Substitutions in an antibody Fv directed at a DUF3284 domain-containing protein

The binder, an antibody Fv, is modelled against a surface of beta strands and adjoining loops on a DUF3284 domain-containing protein. All structures and outcomes here are computed predictions, not laboratory measurements.

Target sequence: MRTDTLSYKYHYQAKKVDLFRVLIREQLTYFRRSDPTIKALEPGTKIQTHLQTKLNKLETENTMVVKQIVTDELFQLETTQQGGVIVQTFKFEQDRHGRERLVYSEQNTFDQSRSQMNFMVMGGLYKFFYNRGIKKRMQYLDNLALSA

Starting design: VH: DVQLQESGPSLVKPSQTLSLTCSVTGDSVKNNNWSWIRKFPGNRLEYMGYVNTSGDTYYNPSLKSRISITRDTSKNQYYLDLNSVTTEDTATYYCANKVMYYWGQGTLVTVSA VL: DIVLTQSPATLSVTPGNSVSLSCRASQSVSRFLHWYQQKSHESPRLLIKYAFARESGIPSRFRGRGRGTRFRLSINSVETEDFGMYFCQQDKTLPYTFGGGTKLEIK

Folding the sequences together gives this model.
């Protein structure tokens, strides 16, 4: 079993409250596409998802669960796939200079070697974020929060 | 790491209220959904209910409104009250988060005259 | 309520041999079925979540499979620390329910 961690730090321009609200709203929209009876995200909210990998066009059935939500501080998802588990974490914090930042991280645990990035999980983001870099995803959320 | 610990009396008389406390460390009670589960003699497990982050509750209908789950976010604790107990309520009681990744050590409560 | 039926109730095995435990649900729980181990005087320990995913720190000799109404937990090459009770649990539908357990004991 192998665990990989990816981390990206982003100094956002929007107000923290607005960026957190947008993040949750986008994730709720994704969850509701799979289960329209979901009215809000809370720890334990879960869906079955079908994700298509970059290298394999066959969809896989996955379980995505909200692991933690701490308003204006933390949002964490766990996706269980065949061959591995992916934990995505969005943490709002201050850097060593007191500046506000959003830290995105992925912890990927595999039964076998991660192959050809088959486990790049979209994490409940809209399809148009597919294959975008982490920075572009953060900029999109930030811009959405600024225009709200 | 999240840790949960049950506390309360080990002996309760029939018709009384069984009251237990779960003390949580490593997480804030306000930030998760918290559950009570009990294990009867003979290894049968029963899910009793939860309290969510909004303070709303779910109770297993089998407990016939005898159950109350509450919390105190300032003490970082949540509670079980089970009214009008009988000897059939003798069990080991566990606190756990709703997804049951973290469990307390369990506390045996005997209901006896 | 969704009834989970575990079989066998007791399974005697010599260390080194492999075993398979069964859990059957009275109606579909999708993949929302989990396996717990409970040793004497301990709390339940999550082994397998969502039918097949091992929890962190669980040895690879534990493998889960199934979906819908039929699930299995396999333990390849049972070790002495594996003896104890095994429960399946569903969280598809409230109230969440547990199986009656399988006791794994030394032969």
């Amino acid at each position: 079993m192998r665990t990989d961690t990816l981390s990206y730090k982003y100094h956002y321009q929007a107000k923290k409250v607005d960026l957190f609200r947008v993040l949750i709203r986008e994730q709720l929209t994704y969850f509701r596409r799979s289960d329209p009876t979901i009215k809000a995200l809370e720890p334990g909210t879960k869906i079955q998802t079908h994700l298509q990998t970059k290298l394999n066009k066959l969809e896989t059935e996955n379980t995505m669960v909200v692991k933690q939500i701490v308003t204006d501080e933390l949002f964490q998802l766990e996706t269980t796939q065949q061959g591995g588990v992916i934990v995505q974490t969005f943490k709002f914090e201050q850097d060593r200079h007191g500046r506000e930042r959003l830290v995105y991280s992925e912890q990927n645990t595999f039964d076998q070697s991660r192959s050809q990035m088959n486990f790049m999980v979209m994490g409940g983001l809209y399809k148009f974020f597919y294959n975008r870099g982490i920075k572009k995803r953060m900029q999109y959320l930030d811009n959405l929060a600024l225009s709200a | 790491d999240v840790q949960l610990q049950e506390s309360g009396p080990s002996l309760v008389k029939p018709s009384q209220t069984l009251s237990l406390t779960c003390s949580v460390t490593g997480d804030s009670v306000k930030n998760n959904n918290w559950s009570w589960i009990r294990k009867f003699p003979g290894n049968r497990l029963e899910y009793m209910g939860y309290v969510n982050t909004s303070g709303d509750t779910y109770y297993n209908p089998s407990l016939k409104s005898r159950i109350s789950i509450t919390r105190d976010t300032s003490k970082n604790q949540y509670y079980l009250d089970l009214n009008s107990v009988t000897t059939e309520d003798t069990a080991t009681y566990y606190c756990a988060n709703k997804v049951m990744y973290y469990w307390g050590q369990g506390t045996l409560v005997t209901v006896s005259a | 309520d969704i009834v989970l039926t575990q079989s066998p109730a007791t399974l005697s095995v010599t260390p080194g041999n492999s075993v398979s435990l069964s859990c059957r649900a009275s109606q579909s729980v999708s993949r929302f079925l989990h396996w717990y181990q409970q040793k004497s005087h301990e709390s339940p320990r999550l082994l397998i979540k969502y039918a097949f995913a091992r929890e962190s720190g669980i040895p690879s000799r534990f493998r889960g499979r199934g979906r819908g109404t039929r699930f299995r937990l396999s333990i390849n090459s049972v070790e002495t620390e594996d003896f104890g009770m095994y429960f399946c649990q569903q969280d598809k539908t409230l109230p969440y329910t547990f199986g009656g357990g399988t006791k794994l004991e030394i032969k």

Numbering is sequential along each chain. Binder residues are marked VH or VL, and all others belong to the target. The starting design has no reliably predicted position on the target.

The first variant combines VH p.Asn33His in CDR-H1 with VL p.Arg54Ala in CDR-L2, which lowers predicted affinity. An amide becomes an imidazole ring and a long cation becomes a methyl group. Neither design docks convincingly, so contacts cannot explain the decline.

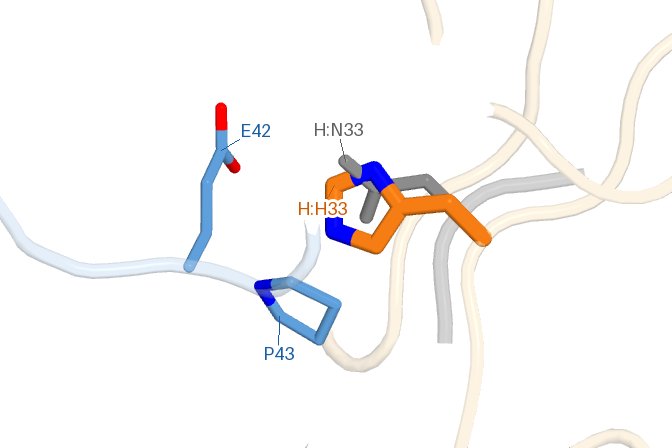
VH p.Asn33His near target Glu42 and Pro43, with the old side chain gray, the new one orange and target residues blue. The close-ups each come from a single predicted structure, whose polar contacts are dashed; the description keeps to bonds found in a majority of the models.

As a result of VH p.Thr53Lys in CDR-H2 and VL p.Phe32Ile in CDR-L1, predicted affinity is lost relative to the start. The pair adds a positive charge and removes an aromatic ring, but the binder's placement remains uncertain, as does the cause.

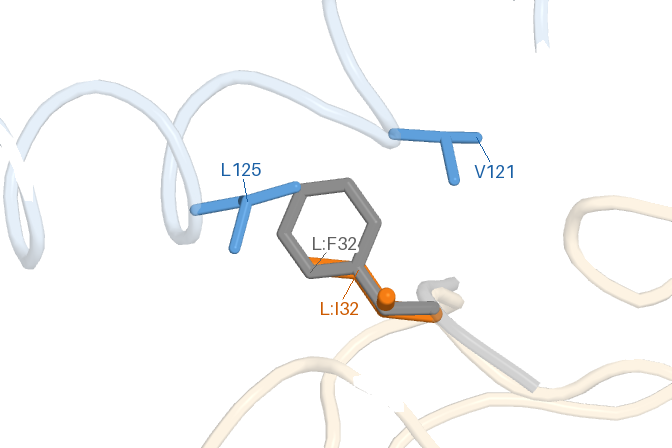
VL p.Phe32Ile with target Val121 and Leu125, the old binder superimposed on the new pose.

What VH p.Thr53Pro, VL p.Arg31Tyr and VL p.Tyr50Phe produce is weaker predicted binding than the start. Proline constrains CDR-H2, CDR-L1 loses a charge and CDR-L2 loses a hydroxyl. There is no dependable interface on which to judge them.

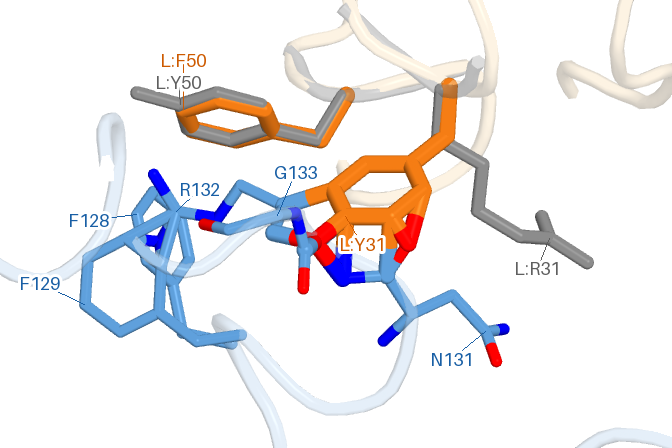
VL p.Tyr50Phe and VL p.Arg31Tyr with target Phe128, Phe129 and Arg132, the old binder superimposed on the new pose.

Swapped into the starting design, VH p.Asn31Ser and VH p.Lys98Phe impair modelled binding. They shorten a polar side chain in CDR-H1 and replace a cation with a ring in CDR-H3. The docking is again too uncertain to supply a reason.

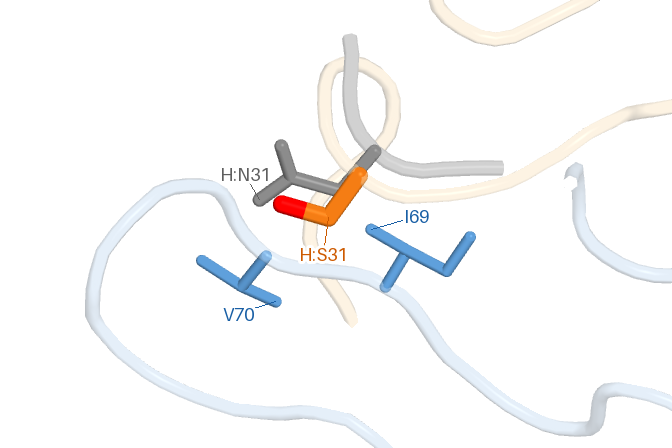
VH p.Asn31Ser beside target Ile69 and Val70.

On its own, VL p.Phe32Val lowers predicted affinity, leaving the start as the best design so far. No contacts can be trusted, although this result and the earlier isoleucine variant are both consistent with a preference for a broad ring over a branched aliphatic group here.

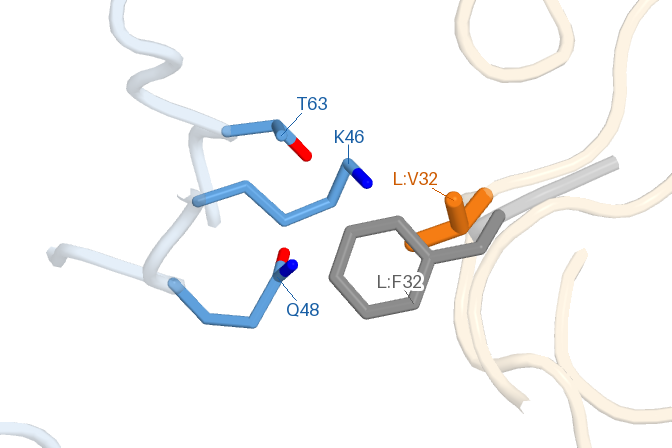
VL p.Phe32Val beside target Lys46, Gln48 and Thr63.

As a result of VH p.Met100Asn and VL p.Ser30Val, a large amount of predicted affinity is gained. The binder now takes up a defined position. In CDR-L1, VL Val30 rests against target Gln48, plausibly offering more packing surface than serine could. In CDR-H3, the shorter, polar VH Asn100 only grazes target Lys67. Their contributions cannot be separated, and both are carried forward.

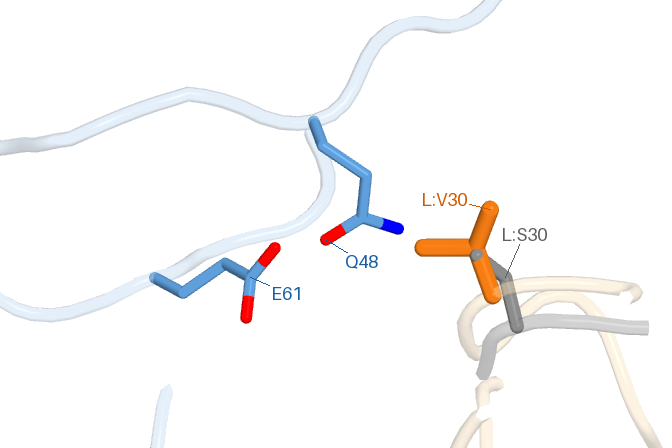
VL p.Ser30Val beside target Gln48 and Glu61.

What VH p.Asn100Phe produces in this new background is weaker predicted binding. The ring finds no stable partner where asparagine brushed target Lys67, and neighbouring VH Val99 loses its packing against that lysine. VH Asn33 gains a hydrogen bond to the backbone of target Pro43, and the like charges of VL Lys49 and target Lys67 separate, evidently without compensating. A bulky hydrophobic group may unsettle this part of CDR-H3.

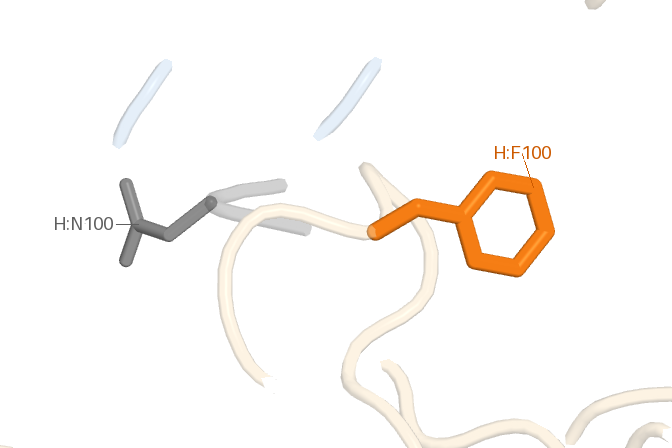
VH p.Asn100Phe, the old binder superimposed on the new pose, with no target residue near enough to draw.

Introduced into the best design so far, VH p.Asn32Gln, VH p.Thr53Arg and VH p.Asp56Asn boost predicted binding, and all three are kept. Where asparagine only skimmed target Pro43, the longer VH Gln32 lies against it and hydrogen bonds to the backbone of Lys67. VH Arg53 retains threonine's contact with Pro43, reaches Ile69, hydrogen bonds to Thr71, and engages Glu42 through a salt bridge and its own backbone. VH position 56 has no lasting contact before or after.

Elsewhere, VH Asn52 loses a hydrogen bond to target Glu42 and VL Asp91 loses a salt bridge to Lys46, while VL Lys49 no longer sits close to Lys67. Longer polar side chains probably suit this patch, though no substitution is tested alone.

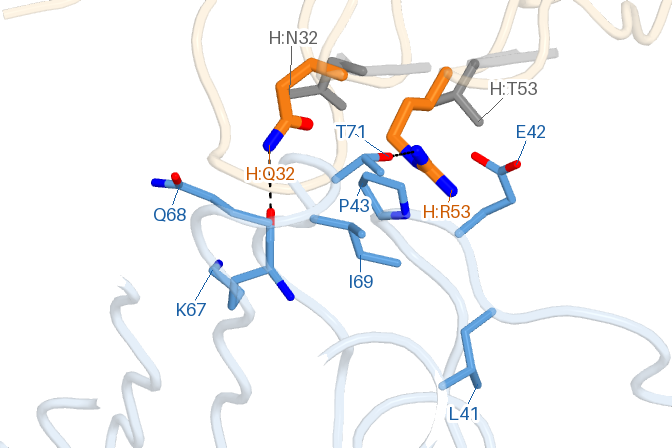
VH p.Thr53Arg and VH p.Asn32Gln among target Glu42, Pro43, Lys67, Ile69 and Thr71.

Together, VH p.Asn31Phe and VL p.Phe52Asn lower predicted affinity. VH position 31 meets target Val70 with either side chain. In CDR-L2, VL Phe52 lay across target Thr80, Gln81 and Gln82, whereas asparagine scarcely reaches Gln82. That lost coverage is the likelier cause.

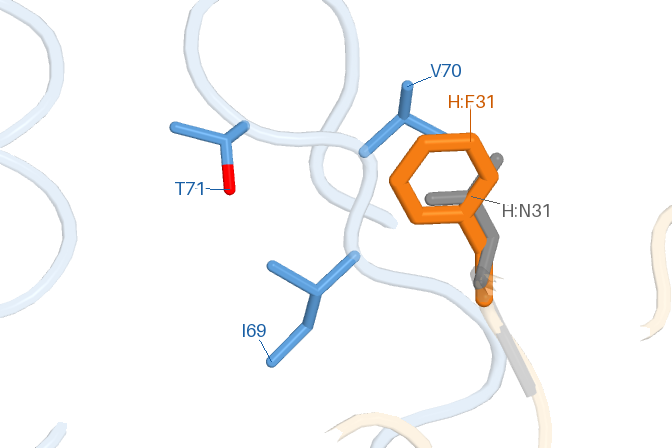
VH p.Asn31Phe beside target Ile69, Val70 and Thr71.

As a result of VH p.Lys98Leu, predicted affinity is gained, and the substitution joins the best design so far. Neither side chain makes sustained contact with the target. However, VH Asn100 now hydrogen bonds to the backbone of target Lys67, and VL Asp91 recovers its salt bridge with Lys46. The benefit appears indirect, perhaps through better seating of CDR-H3. Hydrophobicity alone may not suffice, since the earlier paired variant with phenylalanine here fared worse.

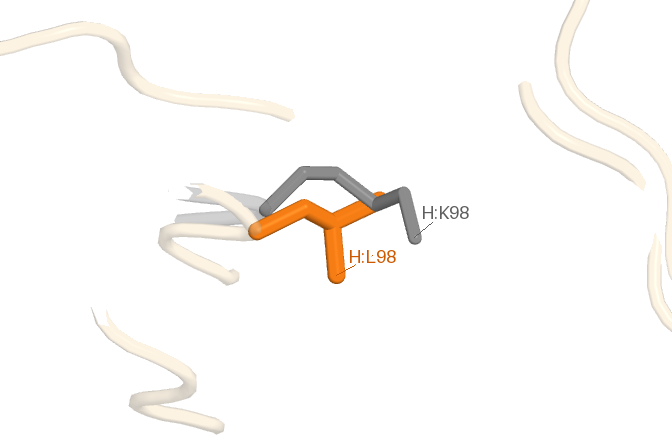
VH p.Lys98Leu, with no target residue near enough to draw.

What VH p.Gln32Leu, VH p.Arg53Met and VL p.Phe52Tyr produce is much weaker predicted binding. VH Leu32 contacts target Gln68, giving up Pro43 and the bond to the Lys67 backbone. VH Met53 packs against Glu42, Pro43 and Ile69 but lacks arginine's hydrogen bonds, and VL Tyr52 leaves the stretch from Thr80 to Gln82. New hydrogen bonds from VH Asp27, VH Asn33 and VH Asn52 do not make up the difference. Nonpolar packing seems a poor replacement for the polar anchors, although the lost VL contact may also matter.

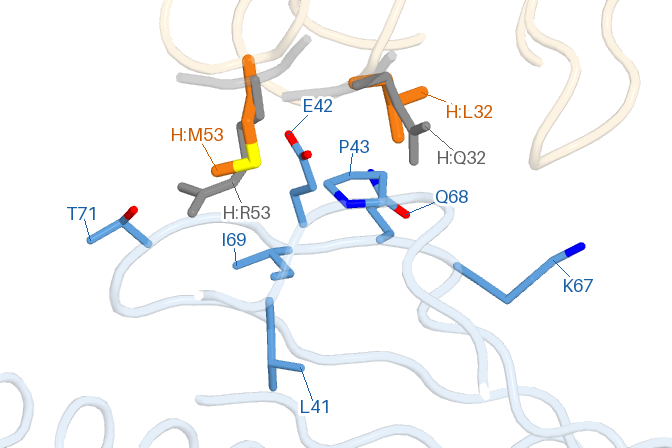
VH p.Arg53Met and VH p.Gln32Leu among target Glu42, Pro43, Lys67, Gln68, Ile69 and Thr71.

Swapped into the best design so far, VH p.Arg53Tyr and VH p.Asn100Met severely impair modelled binding. The replaced residues had hydrogen bonded to target Glu42, Thr71 and the Lys67 backbone, and the variant can no longer be placed reliably. The starting design also had VH Met100 and docked uncertainly, which casts suspicion on methionine without excluding tyrosine.

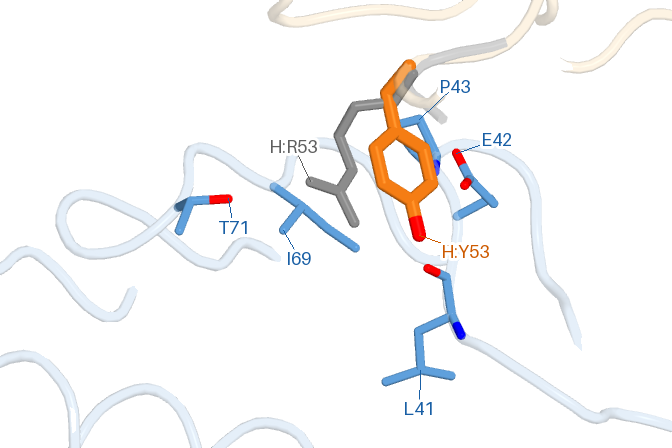
VH p.Arg53Tyr with target Glu42, Pro43, Ile69 and Thr71, the variant superimposed on the earlier design's pose.

Pairing VL p.Phe52Tyr with VL p.Asp91Leu lowers predicted affinity. This time the tyrosine hydrogen bonds to the backbones of target Glu61 and Thr80, but its packing shrinks to Thr80. In CDR-L3, VL Leu91 keeps the backbone hydrogen bond to target Lys46 while losing aspartate's salt bridge and packing. VH Asn52 and VH Arg53 also loosen their hold on Glu42. Removing the charge partner of Lys46 is a plausible cost.

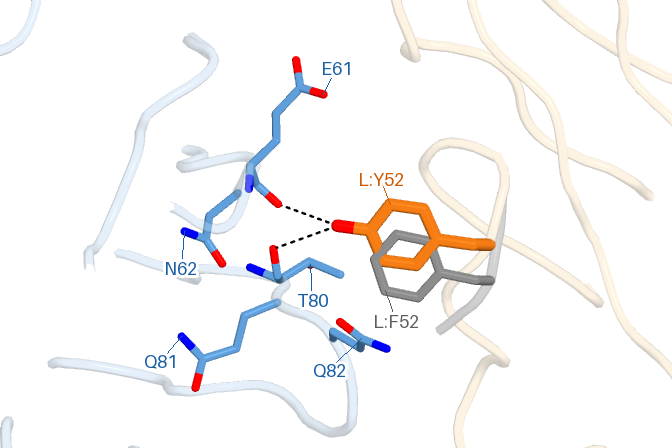
VL p.Phe52Tyr beside target Glu61, Thr80, Gln81 and Gln82.

As a result of VL p.Lys49Phe and VL p.Ser56Asn, a great deal of predicted affinity is lost. The framework residue VL Lys49 formed a salt bridge with target Glu78, whereas phenylalanine leans on Val85. VL position 56 loses only a glancing contact with Met1, and VH contacts with Glu42 again thin out. The broken charge pair is the most likely explanation.

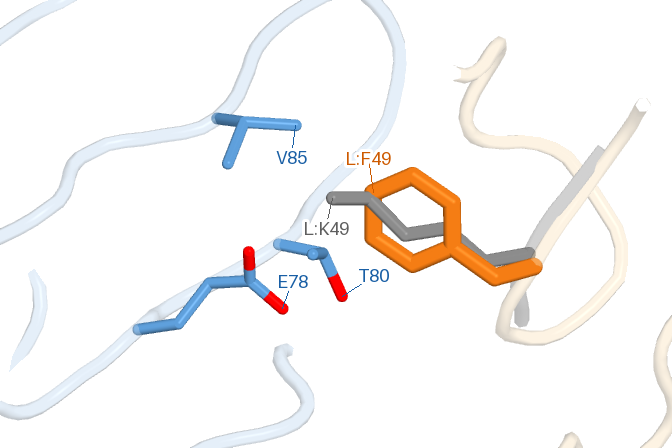
VL p.Lys49Phe beside target Glu78, Thr80 and Val85.

What VH p.Arg53Glu, VL p.Phe52Trp and VL p.Ser56Arg produce is weaker predicted binding. VH Glu53 puts a negative charge beside target Glu42 and loses arginine's contacts with Ile69 and Thr71. Nearby, VH Gln32 leaves Pro43, VH Ser54 loses a hydrogen bond to Glu42, and VH Asn52 trades packing for one. VL Trp52 retains only Gln82, while VL Arg56 gains a hydrogen bond to Thr3. Repulsion and reduced packing probably outweigh the additions.

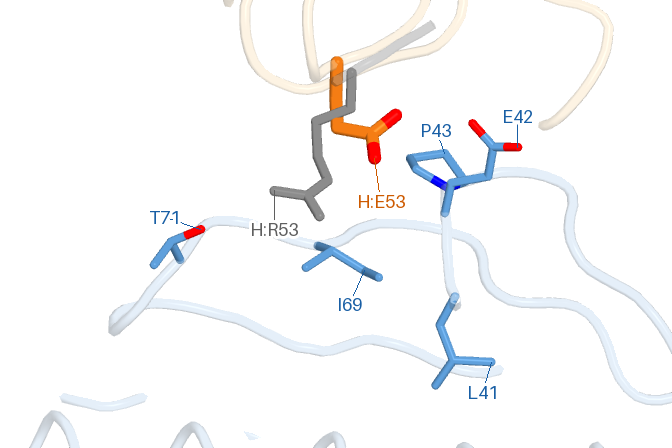
VH p.Arg53Glu among target Glu42, Pro43, Ile69 and Thr71.

The best design overall carries VH p.Asn32Gln, VH p.Thr53Arg, VH p.Asp56Asn, VH p.Lys98Leu, VH p.Met100Asn and VL p.Ser30Val. Its interface is modelled with confidence, and it is predicted to bind far better than the start.

Final design: VH: DVQLQESGPSLVKPSQTLSLTCSVTGDSVKNQNWSWIRKFPGNRLEYMGYVNRSGNTYYNPSLKSRISITRDTSKNQYYLDLNSVTTEDTATYYCANLVNYYWGQGTLVTVSA VL: DIVLTQSPATLSVTPGNSVSLSCRASQSVVRFLHWYQQKSHESPRLLIKYAFARESGIPSRFRGRGRGTRFRLSINSVETEDFGMYFCQQDKTLPYTFGGGTKLEIK

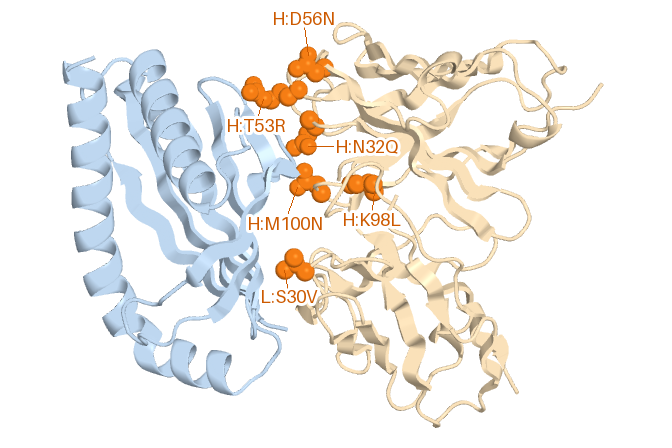
The final complex, with the target pale blue, the binder pale orange and side chains that differ from the start as orange spheres.

The predictions favor polar VH side chains that reach the target around Glu42, Pro43 and Lys67 to Thr71. VH Arg53 combines packing with hydrogen bonding, VH Gln32 and VH Asn100 bond to the Lys67 backbone, and VH Asn52 and VH Ser54 engage Glu42. VH Val99 supplies compact nonpolar packing, with VH Leu98 apparently helping indirectly.

On VL, they favor complementary charges: VL Lys49 opposite target Glu78, VL Asp91 opposite Lys46 and, though never varied, VL Arg67 opposite Glu61. VL Val30 and the rings of VL Phe32, VL Tyr50 and VL Phe52 cover the surface around target Gln48, Thr63 and Thr80. The predictions disfavor bulky hydrophobic residues at VH 100 and a small aliphatic one at VL 32. With less certainty, because these changes came in combination, they also argue against an acidic or nonpolar residue at VH 53, replacing VL Phe52, and trading salt bridges or hydrogen bonds for hydrophobic bulk.